Nanobody substitutions against a bacterial DUF6883 domain-containing protein

The target is a bacterial DUF6883 domain-containing protein, possibly a single domain of it: MHIPNPDQARVERPKILEYLLNREHPDGQSKARFFEQCGFRRSQWRRLAEALRNQARRSEVTAVRESPHGTRYVVEGPIDTPTGNRPEVRTVWIIEQDQSEPGSRLVTAYPLSSSDR

The starting nanobody, numbered sequentially along its chain, is: QVQLVESGGGSVQAGGSLRLSCAASGYTSSIKTMGWFRQAPGKEREGVAALSTSDGSTYYADSVKGRFTVSLDNAKNTVYLQMNSLKPEDTALYYCAADDLNLGPSLYTDHYAYWGQGTQVTVSA

Co-folded model of the target and the binder:
Amino acid sequence: MHIPNPDQARVERPKILEYLLNREHPDGQSKARFFEQCGFRRSQWRRLAEALRNQARRSEVTAVRESPHGTRYVVEGPIDTPTGNRPEVRTVWIIEQDQSEPGSRLVTAYPLSSSDR
Amino acid sequence: QVQLVESGGGSVQAGGSLRLSCAASGYTSSIKTMGWFRQAPGKEREGVAALSTSDGSTYYADSVKGRFTVSLDNAKNTVYLQMNSLKPEDTALYYCAADDLNLGPSLYTDHYAYWGQGTQVTVSA
């Protein structure tokens, strides 16, 4: 199965600029280094947003986690990158309990590797 | 599922200390991260401290570094928040949170599936 309404999946600008491409973020800094090494840049944040949406559109859900606040969907599969490689990544998406938007929202993304955190 | 119950809140004068506890019950073997959040009246909920249960790594908000310490007692499935040198701006409802995905310790609310009901901390000048 795929995430709900995959063509409407949302990646918010602050998630990219303040977290996934922010080397100064204590929780996200290793993720930012990974995506920068793949060729993603803050000045073109929409390229990472679209690559993450495409990964979720093309890959299957591997786990679903329900909670009173919403449902999270785990998607594992390759991401297209500016350097041309296609590393395997995990993306996590949420549909919040009372959201008005039709698509899920990106929670986080990171590489799948035995050495990654 | 996982249930979280906070305790240890109360009123204290500035410069004082409190220790909060969060007892986890239910399917606790699935927990990979635990965190503390707080919400003052009229403000958004903000992350305070977080801990990975797998490797013990921790992360703190800048506003509490050096004053607060998060720790885990695996035998009791309990996470603690030791709060020292308390200030009036630490006044808030404190929430425990936990998650079963291995996302690393995080101060983002949407990284956590399970939440407690909160315990009030009031710090008077």

All structures and effects described here are computed predictions, and real binding may differ.

The first step is L101Y, in CDR3, where the binder's Leu101 rests against target Arg65 and Val74. The variant is predicted to bind more weakly than the starting design, which remains the reference. It has no reliable placement on the target, so it is unclear how the larger ring would sit.

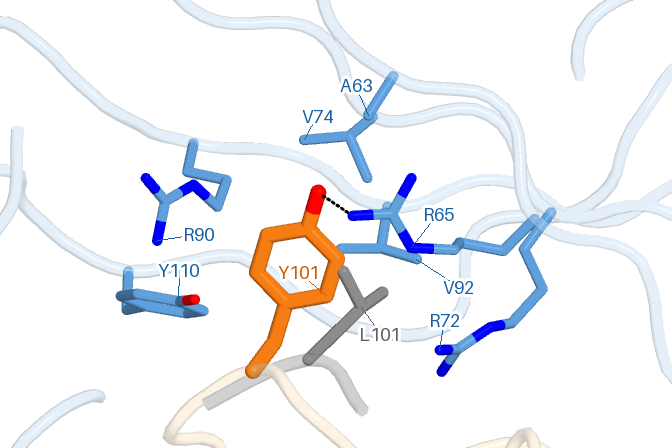
L101Y near target Arg65, Val74 and Arg90, with the old side chain in gray, the new one in orange and target residues in blue. The close-ups each come from a single predicted structure, whose polar contacts are dashed; a bond that most other predictions lack is treated as absent in the text.

T109N/D110Y changes adjacent CDR3 residues. Thr109 has no consistent contact, while Asp110 forms a salt bridge with target Arg105 and lies against Val107. Predicted affinity is much lower, and the pair is dropped. The binding mode becomes uncertain. Losing the salt bridge may contribute, but the two effects cannot be separated.

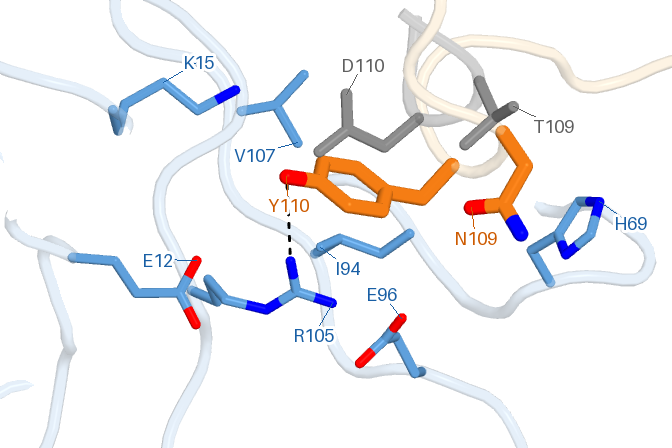
T109N/D110Y with target His69, Ile94, Glu96 and Arg105.

L101Y/P105L replaces Leu101, on target Arg65 and Val74, together with Pro105, which only grazes target Asp27. This combination is predicted to improve binding and becomes the reference. Tyr101 lies against target Ala63, Val74 and Arg90, and the backbones of Leu105 and binder Ser106 hydrogen-bond to Asp27. Framework Arg45 gains a hydrogen bond to target His69, while binder Tyr59 leaves Asp27 and Asn102 loses its bond to target Tyr110. Since L101Y alone is unfavorable, the gain appears to need P105L. Replacing proline frees a backbone NH and relaxes the loop, which may help it accommodate the tyrosine.

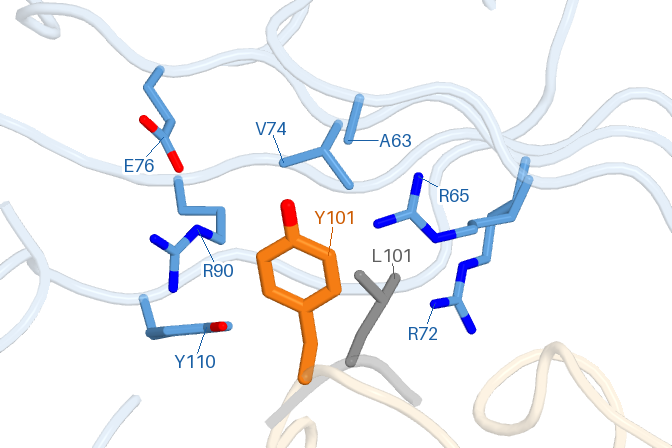
L101Y among target Ala63, Arg65, Val74 and Arg90.

The next step, S52L/A113Y, enlarges Ser52 in CDR2, which makes no lasting contact, and Ala113 in CDR3, which touches target Arg65. The variant is expected to be a far weaker binder and is set aside. No dependable complex emerges. A leucine at 52 might disturb the nanobody's own loops, though the contacts offer no explanation.

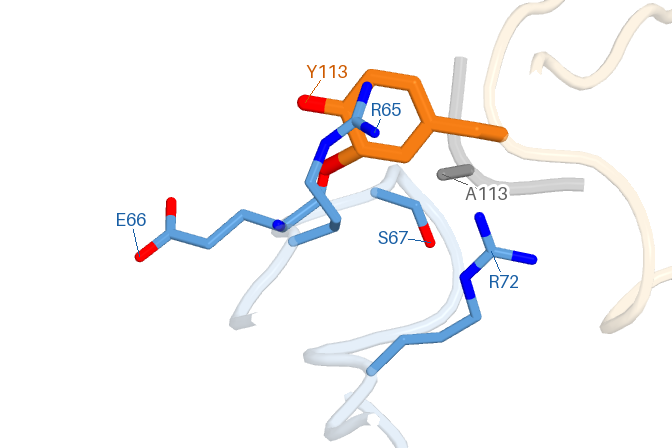
A113Y beside target Arg65, Glu66 and Arg72.

In L105N/A113H, the residues replaced are Leu105, whose backbone bonds to target Asp27, and Ala113, next to target Arg65. The pair scores far below the reference in the prediction and is not kept. Its position on the target is unresolved. Asparagine could in principle make the same backbone bond, so the old contacts do not point to a cause.

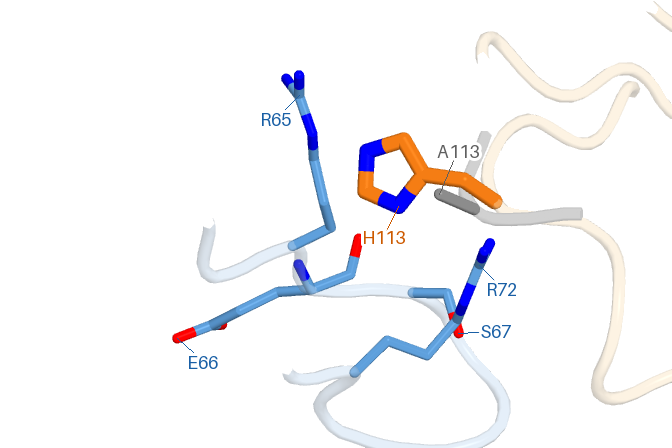
A113H near target Arg65, Ser67 and Arg72.

G104R/D110R puts two arginines into CDR3. Gly104 only brushes target Asp27, whereas Asp110 pairs with target Arg105, touches Val107 and bonds through its backbone to Arg72. The change is predicted to be severely damaging, and the reference stands. No well-defined complex is found. Placing a positive charge opposite Arg105 is a plausible cause, as is the loss of glycine's flexibility.

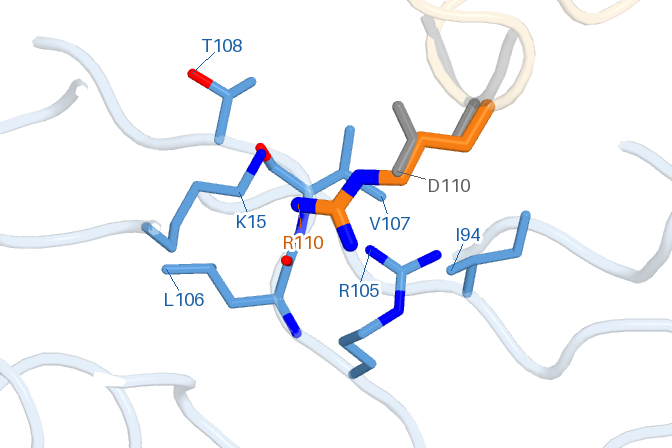
D110R laid onto the earlier design's pose, near target Lys15, Arg105 and Val107.

D99E/L105Y lengthens Asp99, the salt-bridge partner of target Arg72, and puts a ring in place of Leu105, which is backbone-bonded to target Asp27. Predicted affinity falls sharply, so neither substitution is retained. Yet Glu99 and Tyr105 preserve both interactions. Binder His111 gains a hydrogen bond to the backbone of target Val107, and Arg45 loses its bond to His69. These modest shifts do not account for so large a drop.

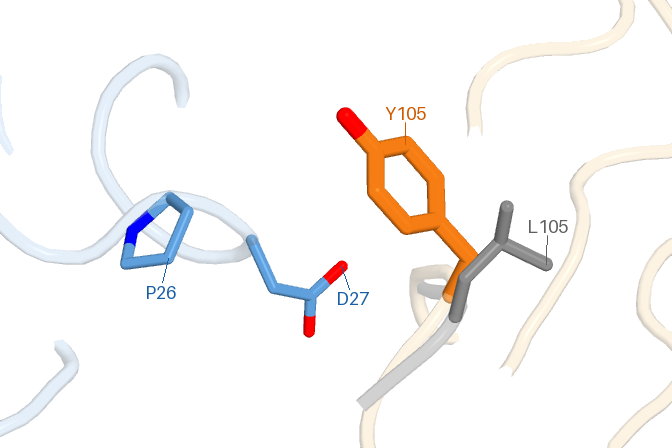
L105Y next to target Pro26 and Asp27.

Y101A/L103I alters the middle of CDR3. Tyr101 covers target Ala63, Val74 and Arg90, and Leu103 sits on target Thr108 and Tyr110, with backbone hydrogen bonds to Tyr19 and Lys31. The pair is predicted to impair binding greatly and is discarded. The nanobody has no settled position. Alanine gives up most of the packing surface at 101, and isoleucine's branch near the backbone may distort the loop; either could be responsible.

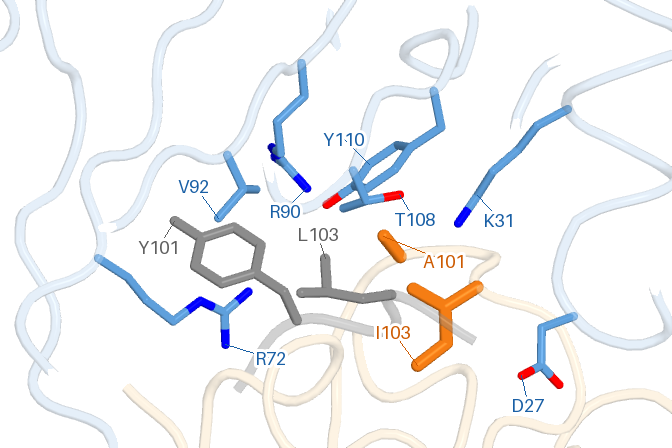
Y101A/L103I with target Lys31, Arg90, Thr108 and Tyr110.

D100T/L103M removes the salt bridge between Asp100 and target Arg65 and replaces Leu103, on target Thr108 and Tyr110, with a more flexible chain. A much weaker binder is expected, and the reference is unchanged. The modelled placement is unreliable. Threonine cannot balance the arginine's charge, and methionine may fit less snugly than leucine, but neither is tested alone.

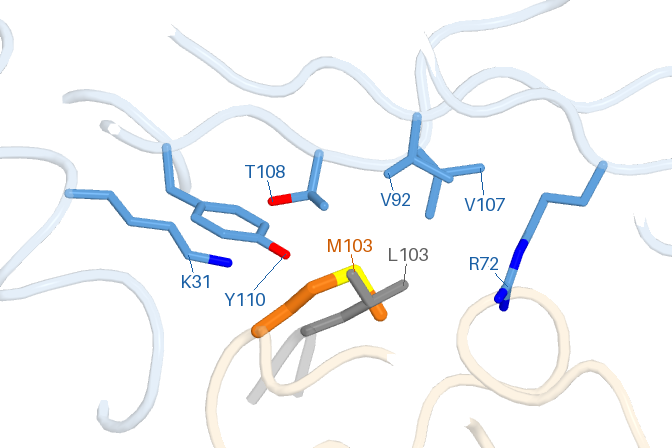
L103M superimposed on the earlier design's pose, near target Val92, Thr108 and Tyr110.

D110Y/A113Y replaces Asp110, which contacts target Arg72, Arg105 and Val107, and Ala113, which touches target Arg65. Predicted affinity is higher, and this becomes the reference. Binder Tyr110 keeps the backbone bond to Arg72, lies against Ile94 and Glu96, and hydrogen-bonds to Arg105, while Tyr113 rests on Arg65. Binder Asp100 and Tyr101 also reach Arg117 at the target's end. A backbone bond to target Lys31 passes from Leu103 to Asn102, and the contacts of Arg45 with His69 and Tyr59 with Pro26 disappear.

Added aromatic packing probably outweighs the lost salt bridge, although the credit cannot be divided. Both substitutions appeared earlier in unfavorable pairs, so their effect evidently depends on the rest of the sequence.

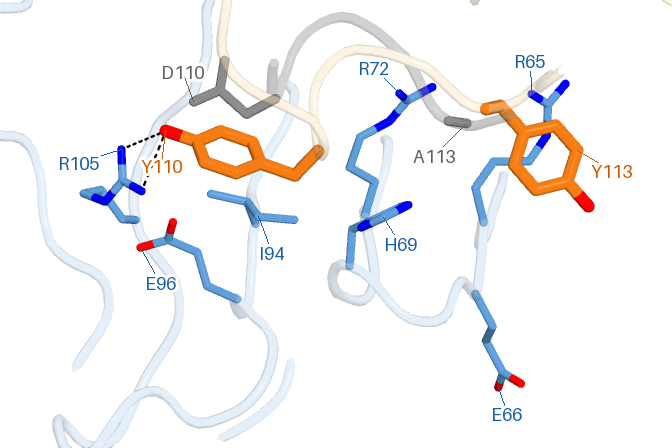
D110Y/A113Y with target Arg65, Arg72, Ile94, Glu96 and Arg105.

D100Y/Y101D swaps two neighbors. Asp100 forms salt bridges with target Arg65 and Arg117, and Tyr101 lies against Val74, Arg90 and Arg117. The swap is predicted to be highly damaging and is not carried forward. It yields no trustworthy binding mode. Net charge is unchanged, which suggests that placement matters: the acid seems to belong by Arg65 and the ring by the nonpolar Val74.

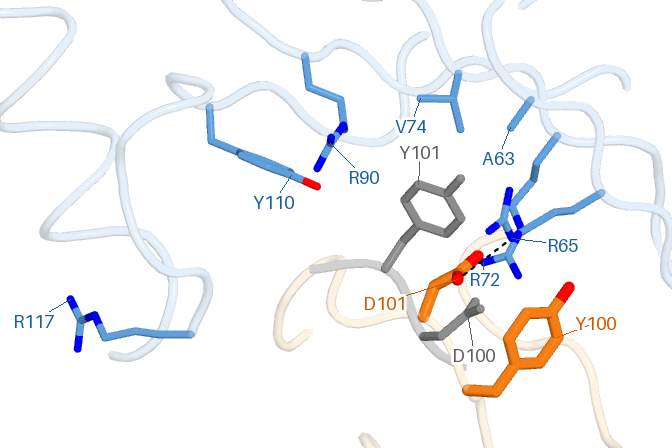
D100Y/Y101D near target Arg65, Val74, Arg90 and Arg117.

Y101R/Y113L replaces Tyr101, on target Val74, Arg90 and Arg117, and Tyr113, on target Arg65. Predicted binding is far weaker, so both tyrosines stay. The complex is poorly defined. An arginine at 101 would probably be repelled by the target's arginines, and leucine lacks the flat face that a ring can offer Arg65.

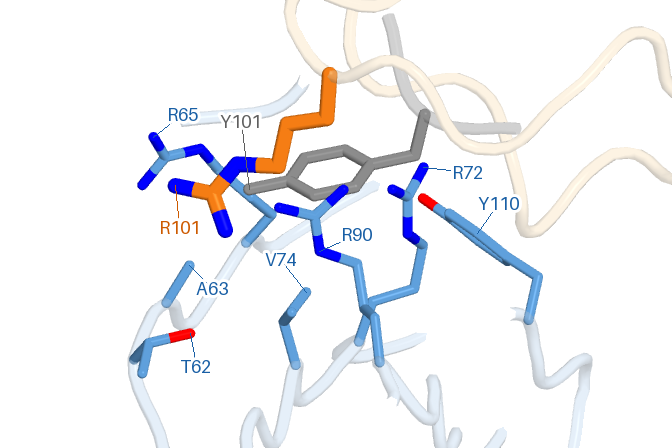
Y101R among target Arg65, Arg72, Val74 and Arg90.

H111Y is a single substitution at a CDR3 residue that lies on target Val107 and bonds through its backbone to Arg72. It is predicted to be strongly advantageous and becomes the reference. Tyr111 keeps both contacts and adds a hydrogen bond to target Lys15, while binder residues 100 to 102 release Arg117. The likely reason for the gain is reach, since tyrosine carries a hydroxyl farther than histidine extends while still covering the valine. The Arg117 contacts appear dispensable.

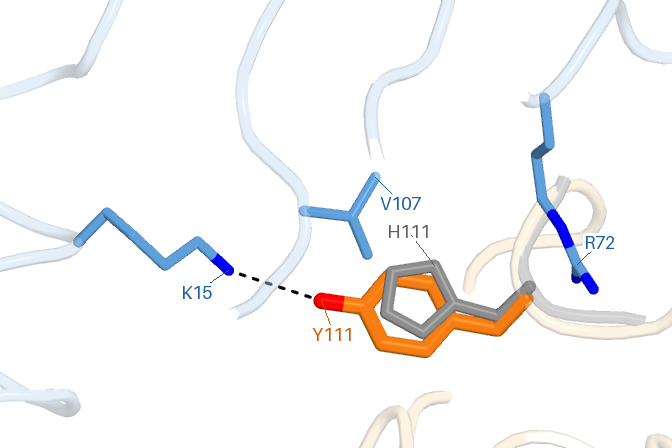
H111Y with target Lys15, Arg72 and Val107.

K32Y/T109N changes Lys32 in CDR1, which has no regular target contact, and Thr109, which now touches and hydrogen-bonds to target His69. The pair is predicted to be tolerated, with essentially no change in binding, and the reference is kept. Tyr32 makes no lasting contact either, and Asn109 reproduces the interactions with His69. Either small polar residue seems adequate at 109 in this background.

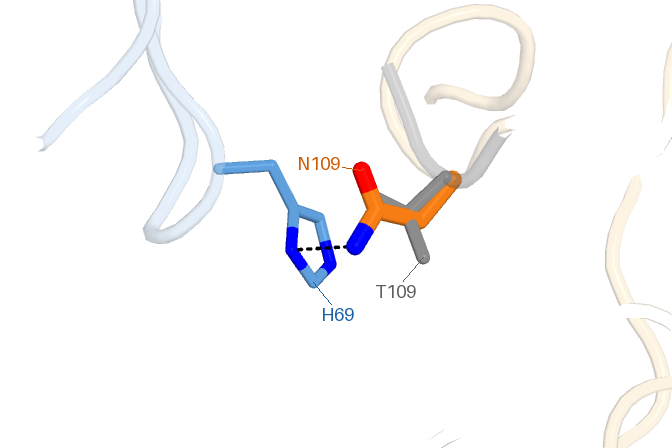
T109N beside target His69.

Y110P replaces the binder tyrosine that contacts target Ile94, Glu96 and Arg105 and is backbone-bonded to Arg72. The variant scores below the reference in predicted binding and is not adopted. Pro110 retains the Arg72 bond and touches His69, and binder Tyr108 moves onto Glu96. However, position 110 no longer reaches Ile94 or Arg105, Tyr111 loses its bond to Lys15, and framework Trp115 leaves His69. The ring at 110 probably both supplies contacts and helps position its neighbor.

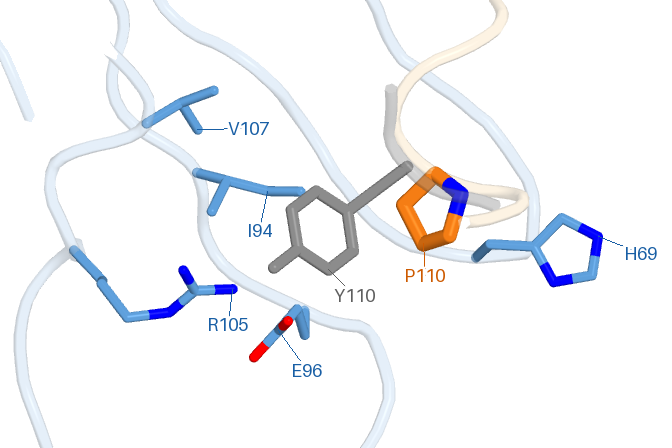
Y110P with target His69, Ile94, Glu96 and Arg105.

Y114R changes a residue at the end of CDR3 that makes only glancing contact with target Arg65. Predicted affinity is much lower, and Tyr114 stays. Arg114 finds no steady partner, and the bond from Tyr111 to target Lys15 is lost. Tyr114 may support the loop's shape, or the added positive charge may be unwelcome near Arg65.

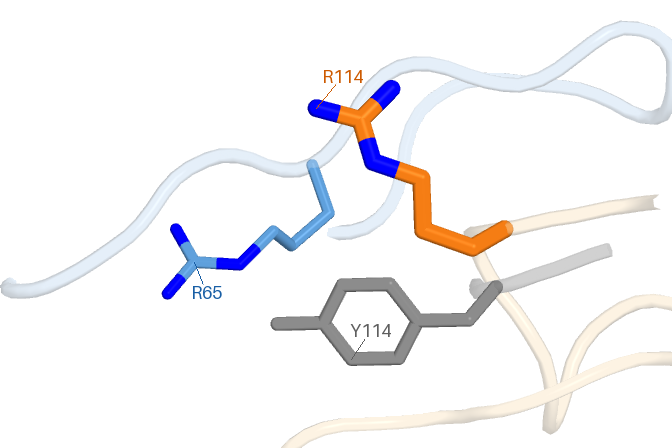
Y114R near target Arg65.

The best design overall carries L101Y/P105L/D110Y/H111Y/A113Y. It has a confidently modelled interface and is predicted to bind far better than the starting nanobody: QVQLVESGGGSVQAGGSLRLSCAASGYTSSIKTMGWFRQAPGKEREGVAALSTSDGSTYYADSVKGRFTVSLDNAKNTVYLQMNSLKPEDTALYYCAADDYNLGLSLYTYYYYYWGQGTQVTVSA

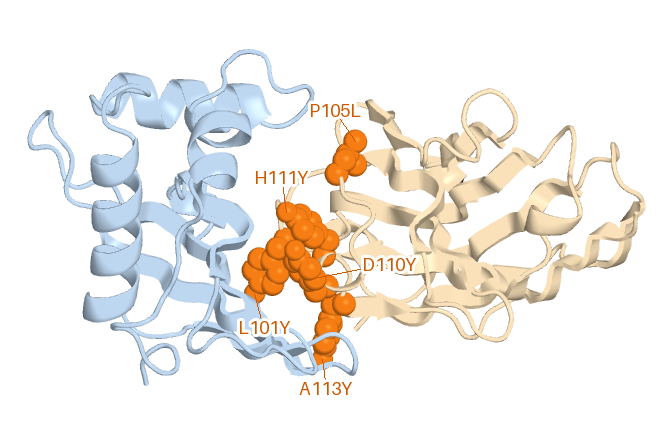
The whole final complex, with the target in pale blue, the binder in pale orange and the side chains that differ from the start as orange spheres.

The predictions favor a CDR3 that meets this arginine-rich surface with well-placed acids and aromatic rings. Binder Asp99 and Asp100 pair with target Arg72 and Arg65. Tyr101 covers Arg65, Val74 and Arg90, and Tyr113 also rests on Arg65. Binder Tyr110 spans Ile94, Glu96 and Arg105, and Tyr111 lies on Val107 while reaching Lys15, with the backbones of both bonded to Arg72. Tyrosine at 111 has the clearest support, as a large gain from a single substitution.

Between these positions, the favored design has Asn102 backbone-bonded to target Lys31 and Tyr110, and Leu103 against target Arg72, Val92 and Val107. Leucine at 105 offers its backbone to Asp27 and accompanies the favorable use of Tyr101. A small polar residue at 109 and framework Trp115 attend to target His69.

The predictions disfavor new arginines in CDR3, proline at 110 and the loss of Tyr114. Variants that alter Asp99, Asp100, Leu103 or Leu105, or remove Tyr101, also fare badly. That evidence comes from paired substitutions, so it is a reason to keep those residues without showing that each is essential.